Changing a minibinder against a DUF488 protein

The target is a DUF488 domain-containing protein from Alphaproteobacteria.

Target sequence: MKDGHSELKLCPEGTAKQVFTIGYEGTEISGFVEVLIAAGIETLVDIRELPLSRKRGFSKNGLRTALEENGISYVHMRDLGDPKEGRLAARAGDYATFQRVFSDHMKTERATTALRELNSLVGKSTVCLLCFEKCHLGCHRSIVVEHLMQLDLIEARHI

Starting binder, the first baseline: QQQPSPENEDEEEIEFKLLMIVQKIWDGEATKEEVFRVVSNYSFEIIIKLLDAEELSAIIKFLSQ

Predicted structure:
Amino acid sequence: MKDGHSELKLCPEGTAKQVFTIGYEGTEISGFVEVLIAAGIETLVDIRELPLSRKRGFSKNGLRTALEENGISYVHMRDLGDPKEGRLAARAGDYATFQRVFSDHMKTERATTALRELNSLVGKSTVCLLCFEKCHLGCHRSIVVEHLMQLDLIEARHI
Amino acid sequence: QQQPSPENEDEEEIEFKLLMIVQKIWDGEATKEEVFRVVSNYSFEIIIKLLDAEELSAIIKFLSQ
Repeated sequence: MKDGHSELKLCPEGTAKQVFTIGYEGTEISGFVEVLIAAGIETLVDIRELPLSRKRGFSKNGLRTALEENGISYVHMRDLGDPKEGRLAARAGDYATFQRVFSDHMKTERATTALRELNSLVGKSTVCLLCFEKCHLGCHRSIVVEHLMQLDLIEARHI
Repeated sequence: QQQPSPENEDEEEIEFKLLMIVQKIWDGEATKEEVFRVVSNYSFEIIIKLLDAEELSAIIKFLSQ
């Protein structure tokens, strides 16, 4: 922060791509959008298997409208979503089963195809991944980031 | 708090109910009676406005079986 000796010259050709993550737990739509604007997010990638919420503004159509009115693109990648067994395990507090189930899902052809599409988008845009939980360790978005880091030089920021 | 009737629901409430039914179909938890009851509350125009093609296809295929 105050270090005037930062290594700004360490800018190899493969400078790390940035990816952000966010959860909407405990937020309201207007404040949520303000956070994304302040972070410079250009594309929100919704990785909920089904983008529905009882919280106003956070189901697919309302969220897309609020984002696009503020110049942020919305993309839904269902195949990066947490499947039924993982969702049930997380609700039951069985995070070991949740992590195993979702990691196995990430090995499927559908998920690997979606992950490659995500990686391409990260190279073109400032991307933020969306799921519900406030803490990124409480949902699948941290596992998606780990897999993305296996494909490319990625620096993640959880906001 | 009073629940709005289907005729007085805003689009976000309708969207939630439609997407919830899609989720139940994909999770293997829906019945045809339940899906038909929810879908029949709304015009085709609003349903195709709020659902994408994959979601709409799930409903149509489920009810056709």

All structures and binding effects here are computed predictions, not experimental findings.

Probably, Glu15→Ala with Leu19→Pro leaves the binder holding the target far less tightly, since the prediction is much poorer. In the binder's first helix, Glu15 hydrogen-bonds to target Asn61 and Leu19 rests against target Leu52. The mutant has no reliable pose. Alanine cannot make those bonds and proline disrupts helices, so either could be responsible.

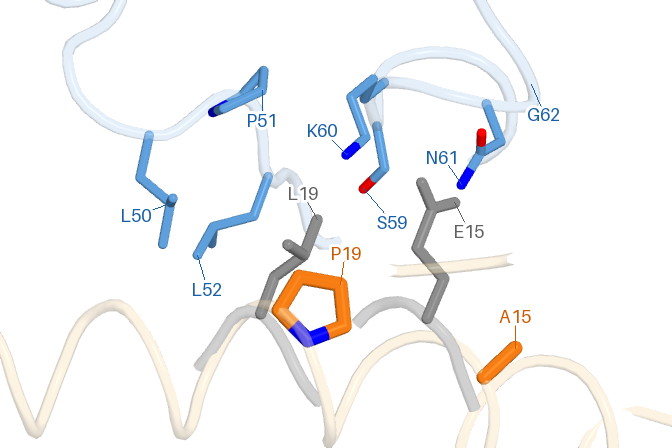
Glu15→Ala and Leu19→Pro overlaid on the baseline pose near target Leu52 and Asn61, with old side chains gray, new ones orange and target residues blue. In every panel, a dashed line is a polar contact in that particular model; the description keeps to bonds found in a majority of the models.

The Asp27→Val mutant is predicted to associate about as readily as the baseline. Late in the first helix, Asp27 forms a salt bridge with target Arg87 but sits near the like-charged target Glu49. Valine gives up both and leans on target Lys84, perhaps an even trade. The baseline stays.

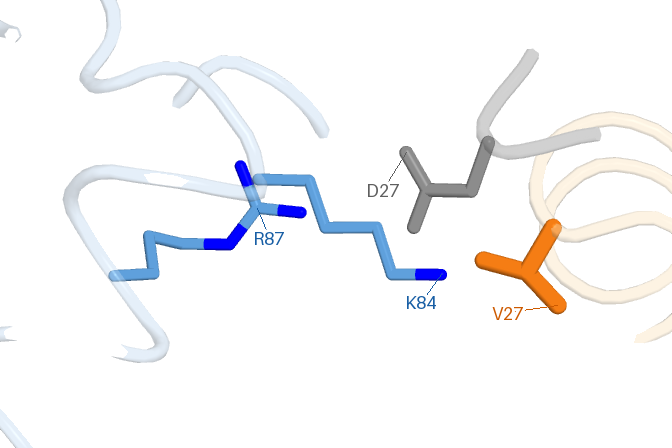
Asp27→Val with target Lys84 and Arg87.

Introduce Glu15→Arg with Glu55→Met and what you get is a steep decline in predicted binding. Glu55, in the binder's fourth helix, pairs with target Lys60, and Glu15 binds next door at target Asn61. Removing both acids may leave this loop poorly held, though no dependable pose emerges to confirm it.

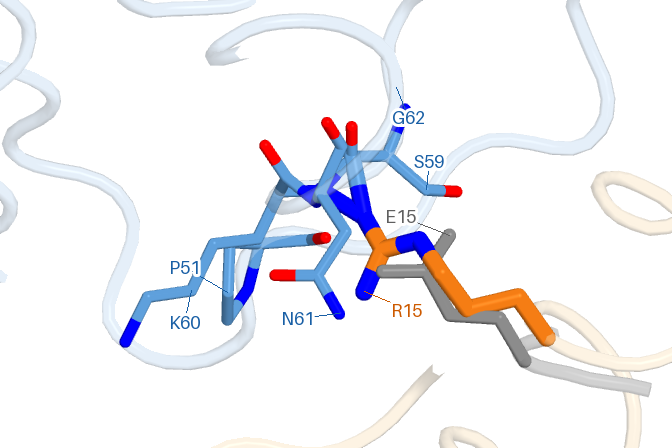
Glu15→Arg with target Ser59, Lys60 and Asn61.

Gln23→Glu with Leu51→Glu probably leaves the binder gripping less tightly, according to the model. Gln23, in the first helix, lies against target Leu50, while the binder's loop residue Leu51 has no lasting target contact. The mutant's placement is uncertain, and these contacts do not explain the loss.

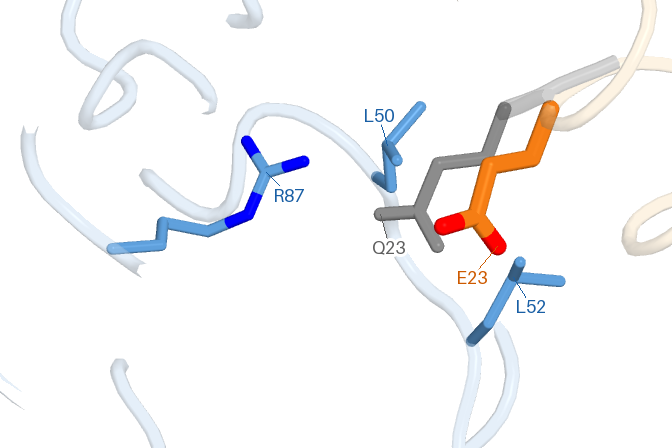
Gln23→Glu with target Leu50, Leu52 and Arg87.

The mutant carrying Glu15→Met and Glu29→Arg is expected to associate far less readily than the baseline. It cannot be placed with confidence. Methionine lacks the oxygens that Glu15 offers target Asn61, and arginine puts a positive charge where the binder's loop residue Glu29 paired with target Lys84. Either could hurt.

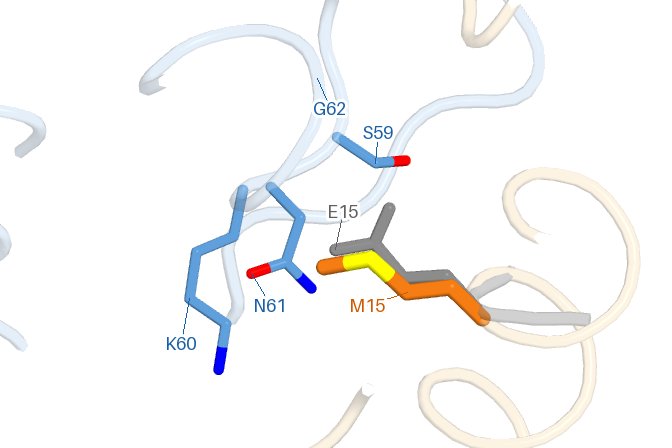
Glu15→Met overlaid on the baseline pose by target Ser59 and Asn61.

Introduce Leu19→Tyr with Gln23→Glu and you get no real shift in predicted binding. Tyrosine keeps leucine's contact with target Leu52, reaches target Pro51 and hydrogen-bonds to target Lys60. Glu23 still touches target Leu50 and pairs with target Arg87, but lies near the acidic target Glu49. Gains and costs may cancel, and neither change is kept.

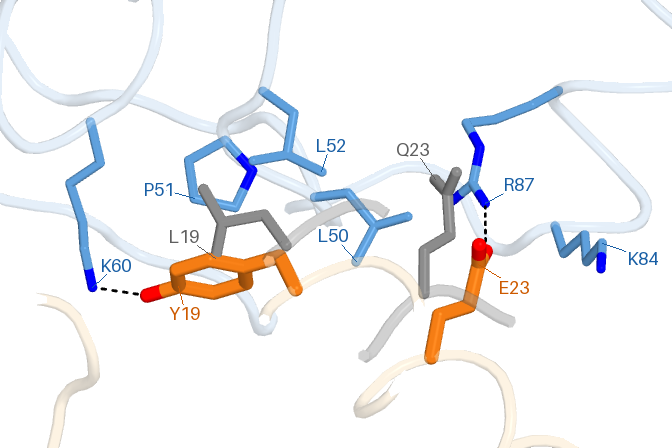
Leu19→Tyr and Gln23→Glu with target Leu50, Leu52, Lys60 and Arg87.

Probably, Gln23→Asn with Glu54→Asp leaves the binder attached less tightly, as modelled. Both changes shorten a side chain: Gln23 reached target Leu50, and Glu54, in the fourth helix, reached target Arg78 for a salt bridge. Lost reach is a plausible cause, but the mutant's pose is unreliable.

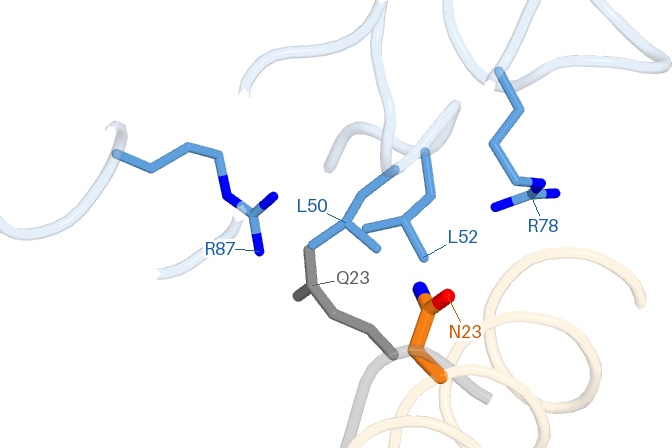
Gln23→Asn with target Leu50, Leu52 and Arg87.

The Leu19→Tyr, Gln23→Arg mutant is predicted to associate more readily than the baseline. Tyrosine again covers target Pro51 and Leu52 and bonds to target Lys60. Arginine extends glutamine's contact with target Leu50 to target Leu52 and Arg87, despite sharing the latter's charge. Since Tyr19 with Glu23 gave no gain, arginine seems the better partner, perhaps because its long chain covers the leucines. Both changes enter the baseline.

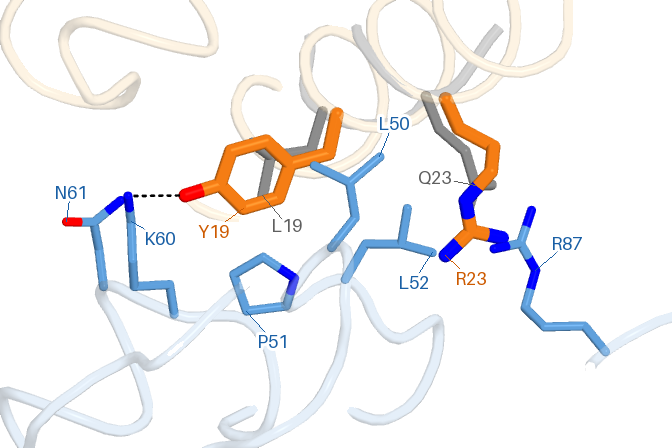
Leu19→Tyr and Gln23→Arg with target Leu50, Pro51, Leu52, Lys60 and Arg87.

Introduce Glu55→Arg and the result is a sharp decline in predicted binding. In this baseline, Glu55 touches target Leu50 and pairs with target Lys60 and Arg78. No convincing pose remains, and a bulky positive side chain is presumably repelled by those basic neighbours.

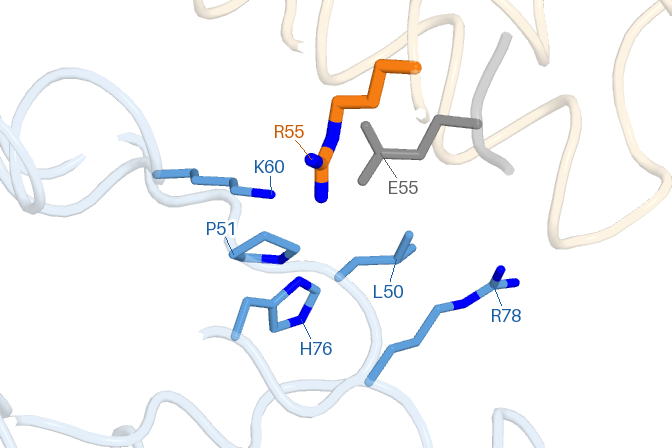
Glu55→Arg with target Leu50, Lys60 and Arg78.

Asp27→Tyr with Glu54→Tyr probably leaves the binder holding far less tightly, the model suggests. Asp27 pairs with target Arg87, and Glu54 now pairs with target Arg78 and Arg110. The mutant has no trustworthy pose. Valine was tolerated at 27, so ring bulk there or lost charge at 54 seems the likelier trouble.

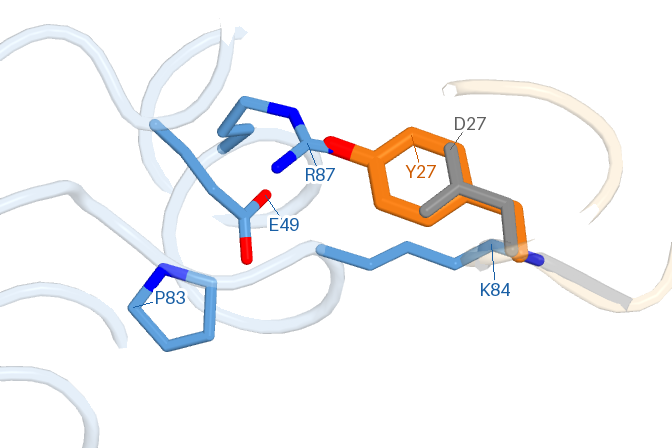
Asp27→Tyr overlaid on the baseline pose by target Glu49, Lys84 and Arg87.

With Glu12→Leu and Glu15→Ser, the mutant is computed to associate far less readily than the baseline. Early in the first helix, Glu12 pairs with target Arg56 and hydrogen-bonds to the backbone of target Gly57. Leucine can do neither, and serine may be too short to reach target Asn61. No firm pose results, and the two effects cannot be separated.

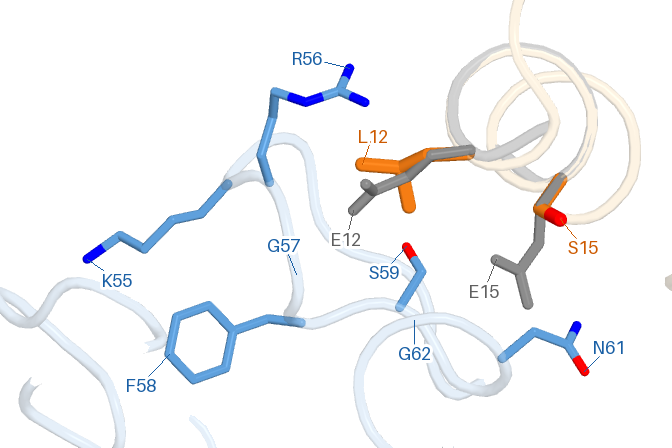
Glu12→Leu and Glu15→Ser overlaid on the baseline pose by target Arg56, Gly57 and Asn61.

Introduce Glu13→Asp with Trp26→Met and what you get is an improvement in predicted binding. Both sit in the first helix. Glu13 only grazed target Arg56, whereas aspartate forms a salt bridge with it. Tryptophan lay against target Leu50 and Arg78; the slimmer, flexible methionine lies against target Glu49 and Leu50. Either the new charge pair or an easier fit could help, and both changes are carried forward.

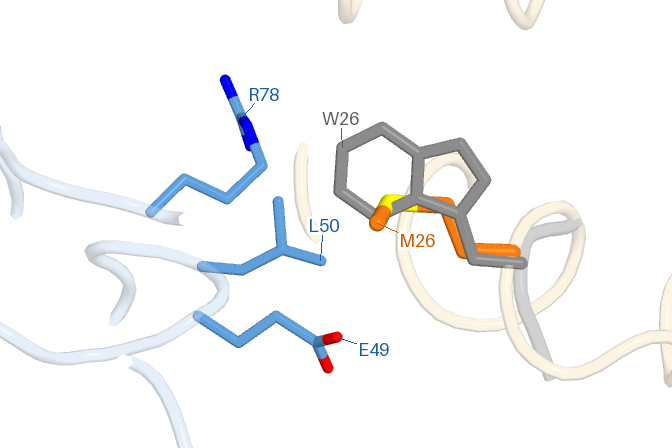
Trp26→Met with target Glu49, Leu50 and Arg78.

Probably, Asp10→Val with Glu55→Lys leaves the binder bound far less tightly, going by the prediction. Valine removes the salt bridge from the binder's loop residue Asp10 to target Arg56. Lysine, like arginine earlier, brings positive charge toward target Lys60 and Arg78. Either may explain why the mutant finds no clear pose.

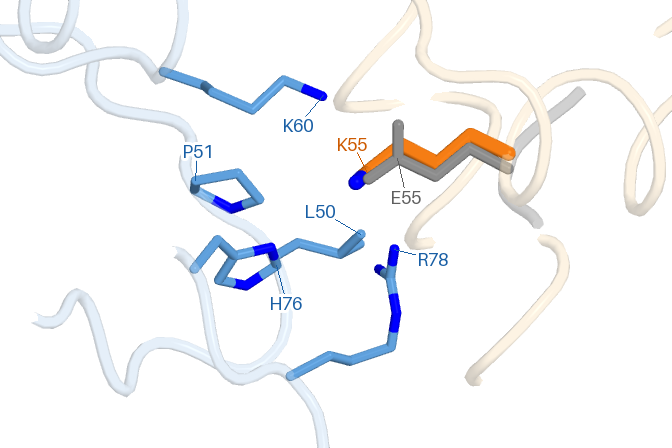
Glu55→Lys overlaid on the baseline pose by target Lys60 and Arg78.

The Asp27→Trp, Asp52→Ala mutant is expected to associate far less readily than the baseline. Asp27 nestles against target Lys84 and pairs with target Arg87, while the binder's loop residue Asp52 now pairs with target Arg78. The new pose is uncertain. Crowding by another ring at 27 is possible, as is the cost of losing the acid at 52.

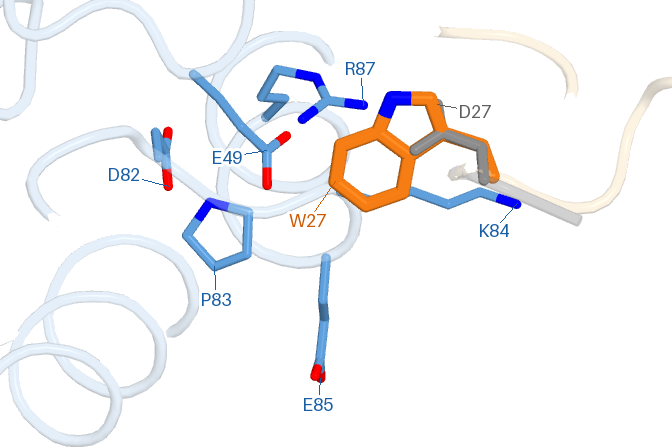
Asp27→Trp overlaid on the baseline pose by target Glu49, Lys84 and Arg87.

Introduce Glu55→Ser and you get an improvement in predicted binding. Glutamate's salt bridges to target Lys60 and Arg78 give way to a hydrogen bond from serine to target Arg78. The acid is therefore dispensable, and the earlier losses may reflect long or positive replacements. A small polar group might ease crowding beside the binder's Asp52 and Glu54, though the contacts alone do not explain the gain. Ser55 joins the baseline.

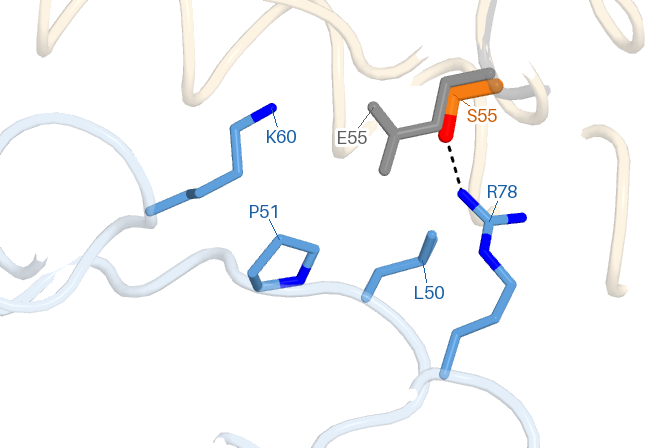
Glu55→Ser with target Lys60 and Arg78.

Arg23→Glu probably leaves the binder holding far less tightly, by the model's estimate. Glutamate keeps the contact with target Leu50 and removes the like-charge pairing with target Arg87, which looks helpful on paper. However, the binder's Tyr19 loses its hydrogen bond to target Lys60. Arginine may help seat this helix, though the contacts hardly account for so large a drop.

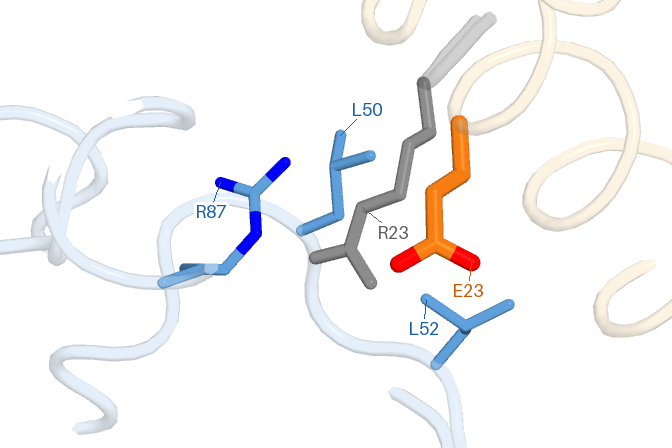
Arg23→Glu with target Leu50, Leu52 and Arg87.

The Glu15→His mutant is predicted to associate far less readily than the baseline. Glu15 rests on target Ser59 and hydrogen-bonds to the backbone of target Lys60 and Asn61, as well as to the Asn61 side chain. With histidine, no reliable pose is found. This change stands alone, so it is the clearest evidence that the site needs Glu15, probably because a carboxylate accepts hydrogen bonds in a way the ring cannot.

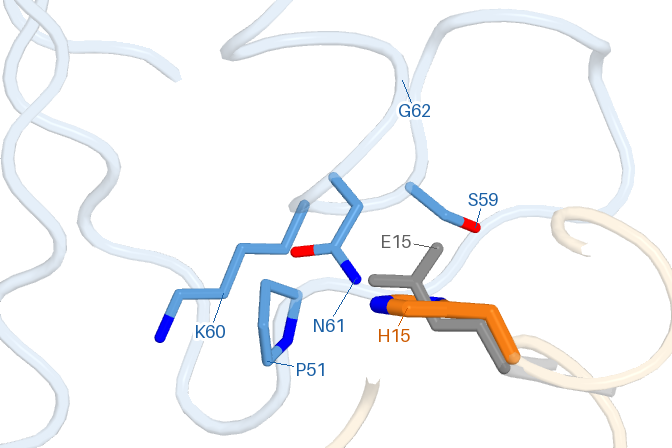
Glu15→His with target Ser59, Lys60 and Asn61.

Introduce Asn8→Gln with Phe16→Ile and there is no appreciable shift in predicted binding. Neither side chain at the binder's loop position 8 keeps a target contact. In the first helix, Phe16 spans target Leu52, Ser53 and Arg54, while isoleucine touches only target Leu52, which may be the contact that matters. The baseline is retained.

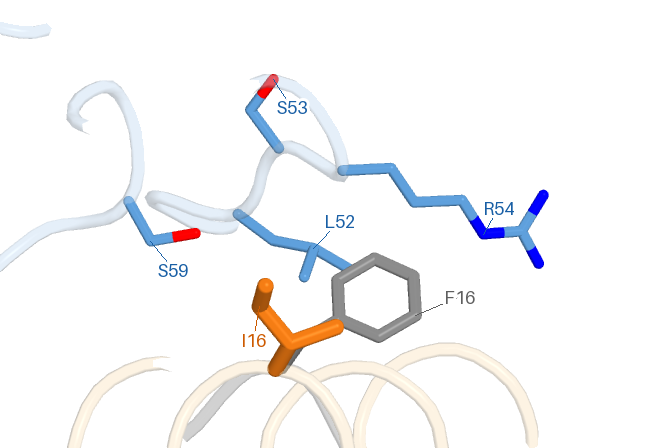
Phe16→Ile with target Leu52, Ser53 and Arg54.

The best design carries Glu13→Asp, Leu19→Tyr, Gln23→Arg, Trp26→Met and Glu55→Ser. It has a confidently modelled interface and is predicted to bind far better than the starting binder.

Final sequence: QQQPSPENEDEEDIEFKLYMIVRKIMDGEATKEEVFRVVSNYSFEIIIKLLDAESLSAIIKFLSQ

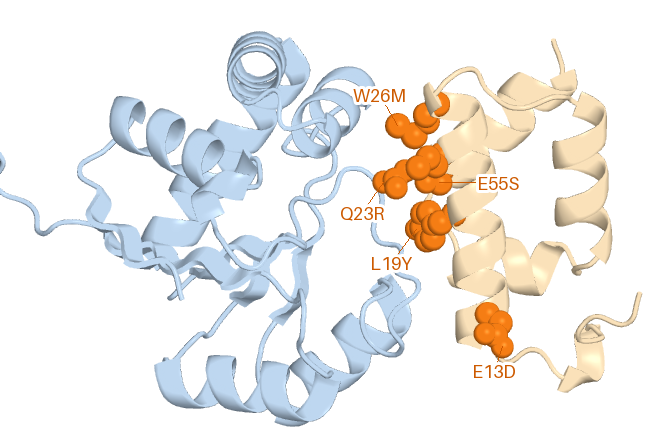
The final complex, with the target pale blue, the binder pale orange and side chains that differ from the start as orange spheres.

The predictions favor a binder whose first helix covers target Leu50, Pro51 and Leu52 with nonpolar surface. That means phenylalanine or isoleucine at 16, tyrosine at 19 also bonding to target Lys60, arginine rather than glutamate at 23, and methionine at 26, though Tyr19 and Met26 were never tested alone. They favor keeping Glu15 at target Asn61, since every mutant replacing it fared far worse.

Around this core, the favored design meets basic target residues with acids: binder Asp10, Glu12 and Asp13 at target Arg56, binder Glu29 at target Lys84, and binder Asp52 and Glu54 at target Arg78. Evidence for these comes from paired changes, and not every salt bridge is needed: position 27 tolerates valine, and position 55 prefers small, polar serine. The predictions argue against positive charge at 55 and, less certainly, against large rings at 27 or proline within the first helix.